# Nanobody design against a Bacteroidales DUF86 protein

Target, a DUF86 domain-containing protein from a Bacteroidales bacterium: MREIVRDIDRLRHILEQIDLLTDLLPTLSYDSLDKDRVRYYGVVKMIEIIGEAAYKLTDEFVDIHGEVPWKVIRGMRHYLVHEYYQVSKEGLWDTLTVDLPELRPFIVKYINELTDK

Starting nanobody: QVQLQESGGGLVQAGGSLRLSCAASERTIDDVGHGWFRQAPGREREFLAQIVRQGMVQYYAESVKDRTTISRDNAKNTVYLEMNNLNADDTGIYFCAARRLNQIHPWGAVKYWGQGTQVTVSS

Predicted complex (target, then binder):
Amino acid sequence: MREIVRDIDRLRHILEQIDLLTDLLPTLSYDSLDKDRVRYYGVVKMIEIIGEAAYKLTDEFVDIHGEVPWKVIRGMRHYLVHEYYQVSKEGLWDTLTVDLPELRPFIVKYINELTDK
Amino acid sequence: QVQLQESGGGLVQAGGSLRLSCAASERTIDDVGHGWFRQAPGREREFLAQIVRQGMVQYYAESVKDRTTISRDNAKNTVYLEMNNLNADDTGIYFCAARRLNQIHPWGAVKYWGQGTQVTVSS
């Protein structure tokens, strides 16, 4: 019971950040991604929160949902913490435009599965 | 391993157009995005265009968006780049790249790269 509630909470945190970034994406372009320092830091922070929330998912949940590469998603926090001054513009753009949109339907699916509706 | 092959390069007159193709070596139901990049001598590789979500969404570099189109033919497993009104600054090696569903890479470049095709714009 408590572990399931914890995983639901982490998945909802992930979804919230994906949706914030999705709402922001129309104001961005590849060329302008790092032009506004405050917006840029906000984007990086939201991605960091996704990685942190994924890190806190239970091992049981992660092990049975292997269709998502959780090790890679968890690594986003580690990479941002240790390499933030070297963050690749190309990598960040791919995260925003490819990786997060492809992740979203899985997050929604898992929330629904865990809420048993 | 997926192999990407670009074609359609060569010599083009200034003011002309190019149409490049990027064919994948195997059927790629898991492909989640394709991009086109170019590199002029002595410069860093430059993003041009990206097509994602099974061809439903396109992104373009601001410098070329008014004269560039990216498209995908899912039946042929091929991605196209069309660029009009070419000038000397468009000379370079053009690369396509692809991402697959099971390889979320937060800071990597696109996972698979083609060999590149030379485009040379003459005056």

The starting site was largely helical, combining the target's acidic Glu90, Asp99 and Glu102 with nonpolar residues such as Tyr30, Pro69, Val72 and Trp93. The nanobody met it with its CDRs and framework. Numbering is sequential along each chain, not an antibody scheme.

Nothing was measured in a lab: all structures and outcomes are computer predictions. Each design was compared with the template, the best design up to that point.

## Design 1

R99K, L101R and P106A, all in CDR3, ranked far lower than the starting template. Binder Arg99 had formed a salt bridge with target Asp99, and Leu101 had grazed target Glu102. Pro106 had rested against the target's Val72 and Met76, its backbone hydrogen-bonding to Thr95. The variant could not be placed reliably, leaving the cause open.

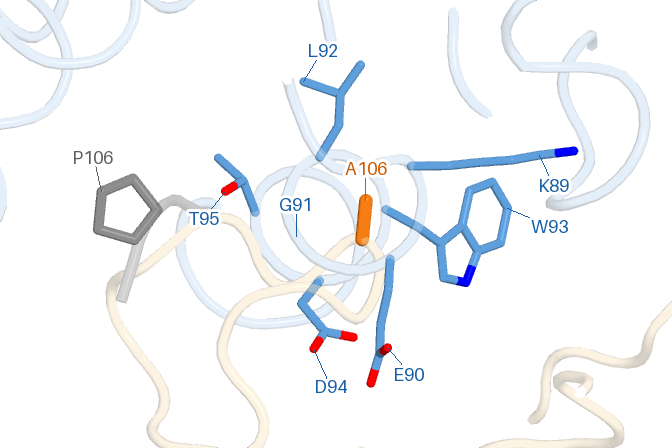
P106A near target Leu92 and Thr95, with the old side chain gray, the new orange and the target blue. Only one of the repeated predictions is pictured each time, with dashes for its possible hydrogen bonds; some don't hold up in repeat predictions, and the text doesn't count them.

## Design 2

With R99K, L101R and Q103S, the nanobody was expected to be a much weaker binder. Binder Pro106 stayed, and the shortened Gln103 had only brushed target Asp99, yet no dependable binding mode emerged.

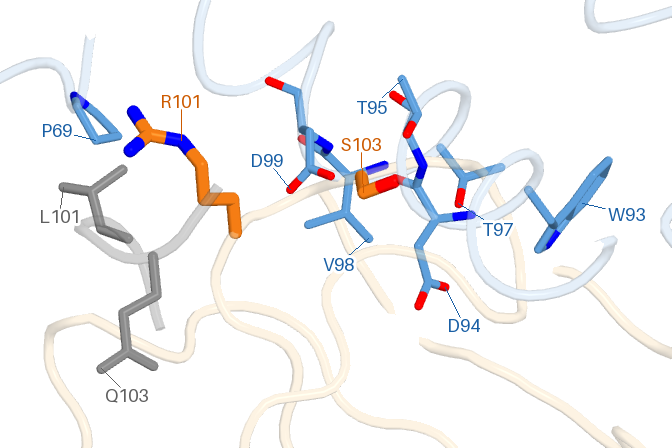
L101R and Q103S with target Val98 and Asp99.

## Design 3

R99N with N102R ranked far lower. Neutral asparagine could not reproduce the binder's salt bridge to target Asp99, while the new arginine replaced a residue with no stable contact. Losing that charge pair may have mattered, but the complex was too uncertain to tell.

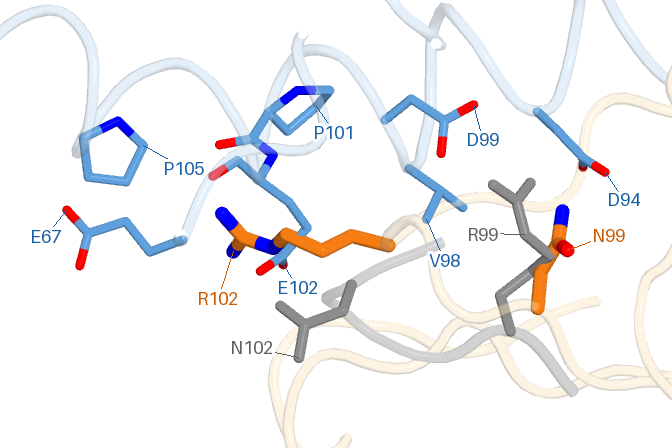
R99N and N102R with target Asp99 and Glu102.

## Design 4

Q50D and I104V gave a much weaker predicted binder, with no trustworthy placement. In CDR2, Gln50 had hydrogen-bonded to target Trp93 and Thr97; aspartate is shorter and brings negative charge toward an acidic surface. Binder Ile104 had lain against target Pro69, Ile73 and Asp99.

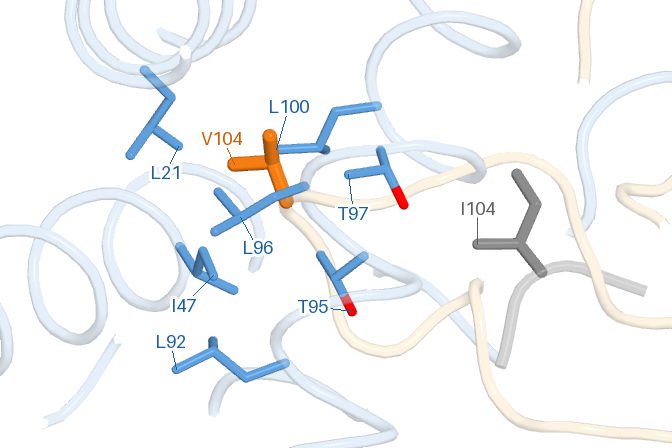
I104V with target Leu92, Thr95 and Leu96.

## Design 5

Combining Q50L, I104N and P106A ranked far lower. Leucine's side chain cannot make the hydrogen bonds of binder Gln50, and two nonpolar CDR3 contacts were altered alongside it. No clear pose was found.

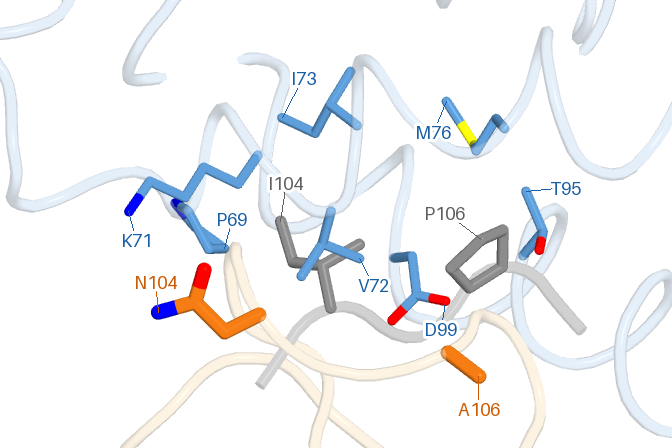
I104N and P106A with target Pro69, Val72 and Ile73.

## Design 6

V52T, R53A and I104H were expected to make a far weaker binder. In CDR2, Val52 had only skimmed target Thr97 and Val98, and Arg53 had no lasting contact. Histidine put a polar ring where binder Ile104 had met the Pro69 patch, but without a credible pose the effects could not be separated.

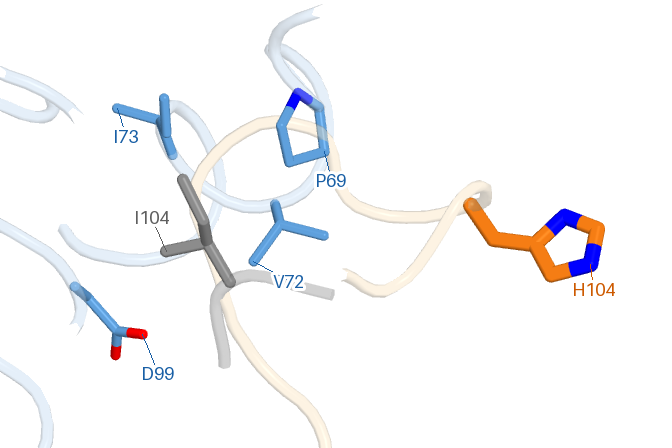
I104H with target Pro69, Ile73 and Asp99.

## Design 7

L101R, I104D and P106A ranked higher, and this design became the template. Where leucine had made glancing contact, binder Arg101 formed a salt bridge with target Glu102, a natural match of long cation and carboxylate. Asp104 and Ala106 gave up their predecessors' contacts. The pose shifted, and binder Trp107 left the target's Ile47, Tyr79 and Val87 for Pro69.

Design 1 had also carried L101R and P106A, so the benefit apparently depended on the combination.

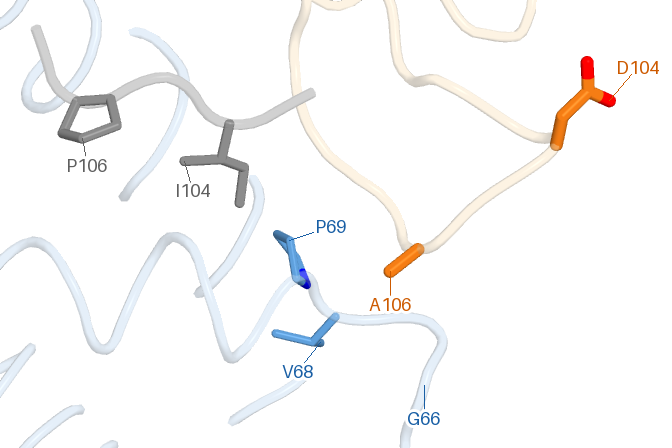
I104D and P106A with target Gly66, Val68 and Pro69.

## Design 8

V32R and Y59R ranked far below the new template and left the pose unresolved. CDR1's Val32 had sat against target Val98 and Glu102, and CDR2's Tyr59 against Trp93 and Thr97. Charged, flexible arginines may have been poor substitutes for this packing.

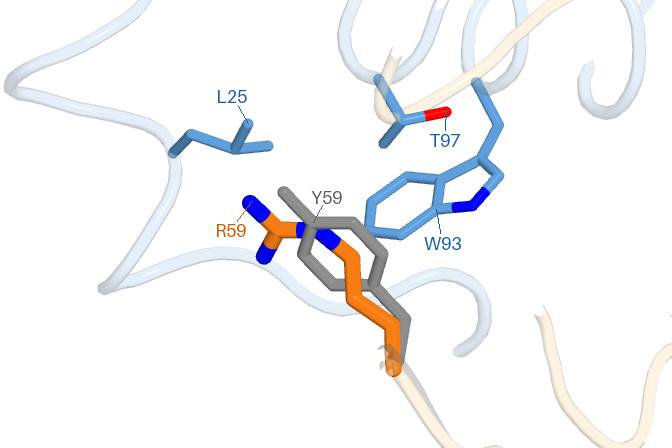
Y59R with target Leu25, Trp93 and Thr97.

## Design 9

A106H with K111G was expected to be a weaker binder. Histidine gained contact with target Val72, but glycine erased binder Lys111's salt bridges to target Glu90 and Asp94. The lost charge pairing plausibly outweighed the added packing.

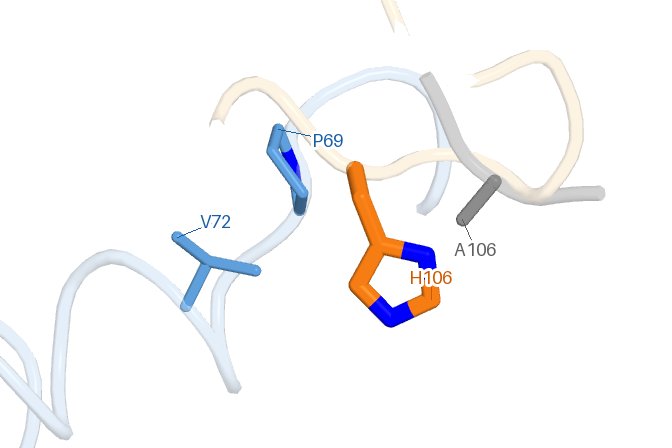
A106H with target Pro69 and Val72.

## Design 10

V32W, R99V and W107E ranked far lower, with no convincing pose. Besides enlarging binder Val32, they removed Arg99's salt bridges, now to target Asp94 and Asp99. They also put a carboxylate where Trp107 had leaned on target Pro69 and Glu102, inviting repulsion.

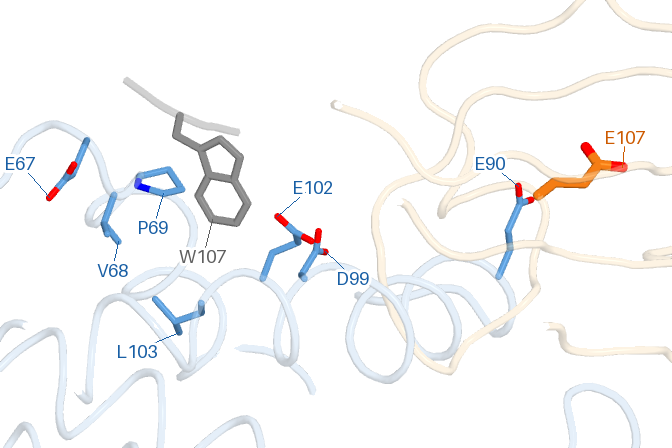
W107E with target Pro69, Asp99 and Glu102.

## Design 11

A weaker binder was predicted for V32W, W107L and G108F. Binder Trp32 only grazed target Val98 and Asp99, losing valine's closer fit. Leu107 kept target Pro69 and exchanged Glu102 for Leu103. Unlike glycine, Phe108 reached the target's Pro69, Val72, Ile73, Met76 and Asp99, and binder Lys111 settled against Glu90. The added packing evidently did not offset the other changes.

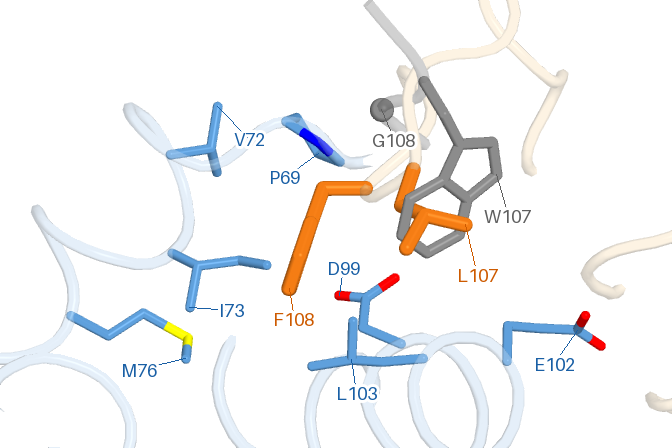
W107L and G108F with target Pro69, Val72, Ile73 and Leu103.

## Design 12

The V32N, R101K and A106M design ranked lower. Binder Asn32 kept target Val98 and hydrogen-bonded to Glu102, Met106 just reached Val72, and Gln50 gained a hydrogen bond to Asp94. However, Lys101 lost the salt bridge to target Glu102, suggesting that arginine's reach mattered as well as its charge.

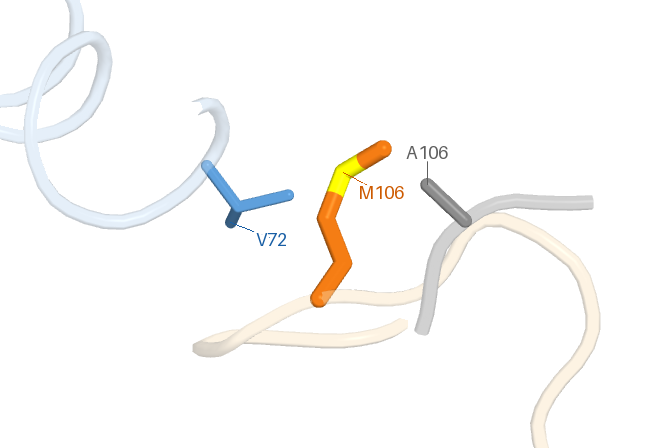
A106M beside target Val72.

## Design 13

Q50R, R99K and G108L were expected to give a much weaker binder. Bulky arginine replaced the glutamine bonded to target Trp93 and Thr97, lysine retained the charge facing Asp99, and leucine enlarged a noncontacting glycine. Crowding was possible, but the pose was too uncertain to confirm it.

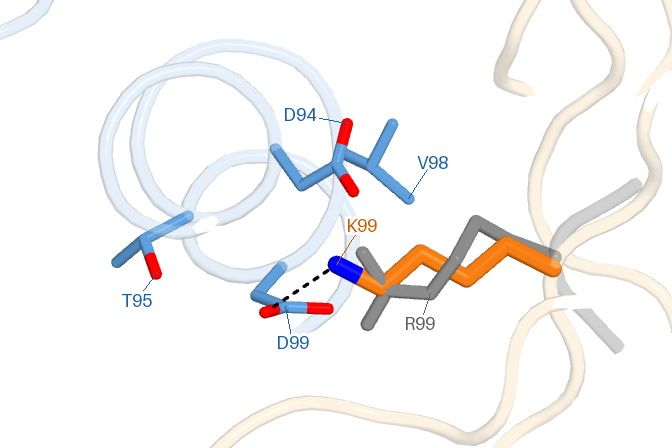
R99K with target Asp94, Val98 and Asp99.

## Design 14

Y59S, G108A and A109M ranked far lower and could not be positioned with confidence. Neither CDR3 residue had touched the target consistently, so losing binder Tyr59's ring against target Trp93 and Thr97 was a plausible cause.

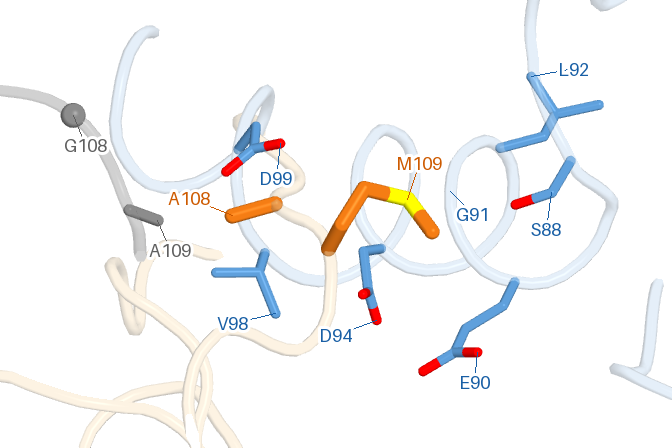
G108A and A109M with target Glu90, Asp94 and Asp99.

## Design 15

For V32Y with V52R, the prediction was a far weaker binder with no settled pose. Both binder valines had bordered target Val98, where larger side chains may not have fitted.

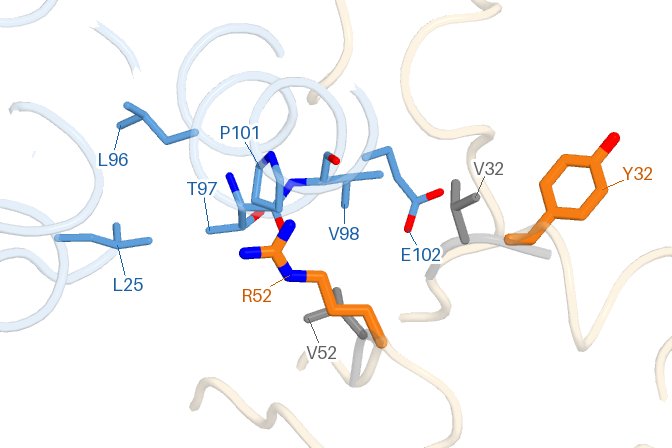
V32Y and V52R with target Thr97, Val98 and Glu102.

## Design 16

R99K with G108S ranked higher and was kept. Binder Lys99 retained the salt bridge to target Asp99 and lost the one to Asp94, but still lay against Asp94 and added Val98. Ser108, like glycine, made no stable contact. Binder Phe37 gained packing against target Glu90, while Gln50 and Trp107 gained hydrogen bonds to Asp94 and Asp99, respectively.

The interface seemed to settle more closely, though neither mutation was tested alone. R99K's presence in designs 1, 2 and 13 suggested that its value depended on context.

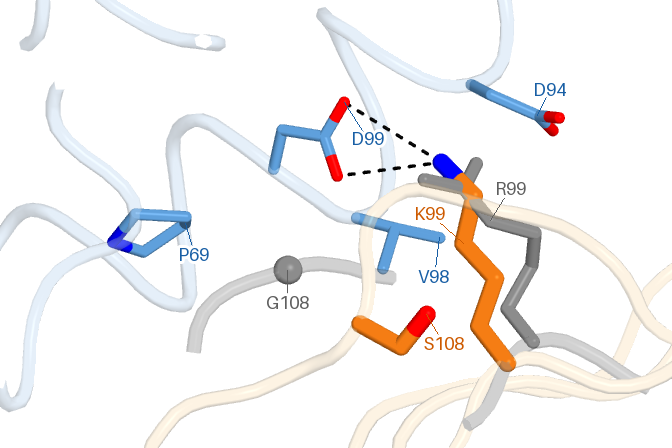
R99K and G108S with target Pro69, Asp94, Val98 and Asp99.

## The final design

Design 16 was the best overall, carrying R99K, L101R, I104D, P106A and G108S. It ranked far higher than the start, with a moderately confident predicted interface.

Final sequence: QVQLQESGGGLVQAGGSLRLSCAASERTIDDVGHGWFRQAPGREREFLAQIVRQGMVQYYAESVKDRTTISRDNAKNTVYLEMNNLNADDTGIYFCAAKRRNQDHAWSAVKYWGQGTQVTVSS

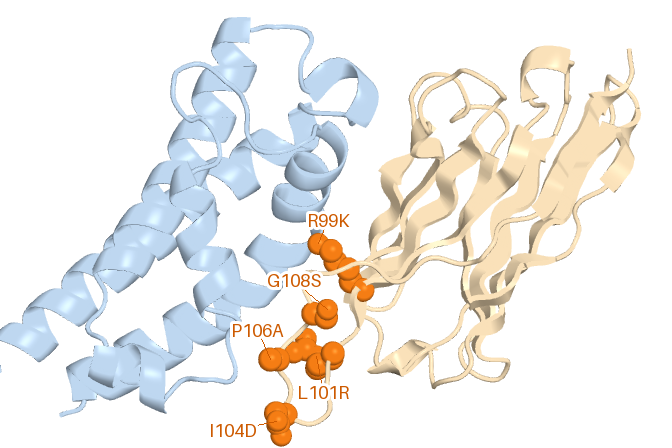
The final complex, with the target pale blue, the binder pale orange and the changed side chains as orange spheres.

## What this target wants

The predictions favored positive charges facing the target's acids: binder Lys99 with Asp99, Arg101 with Glu102, Lys111 with Glu90 and Asp94, and framework Arg45 with Glu90.

They also favored aromatic packing, with binder Trp107 against the target's Val68, Pro69, Leu103 and Phe106, Tyr59 against Trp93 and Thr97, and Phe47 against Tyr30. Binder Gln50 supplied neutral hydrogen bonding to target Trp93, Asp94 and Thr97, and compact Val32 fitted beside target Val98.

Because mutations came in groups, the cautions are inferences. The predictions argued against removing the binder's charge at 99 or 111, replacing Gln50, Tyr59 or Trp107, and adding bulk at 32, 106 or 108.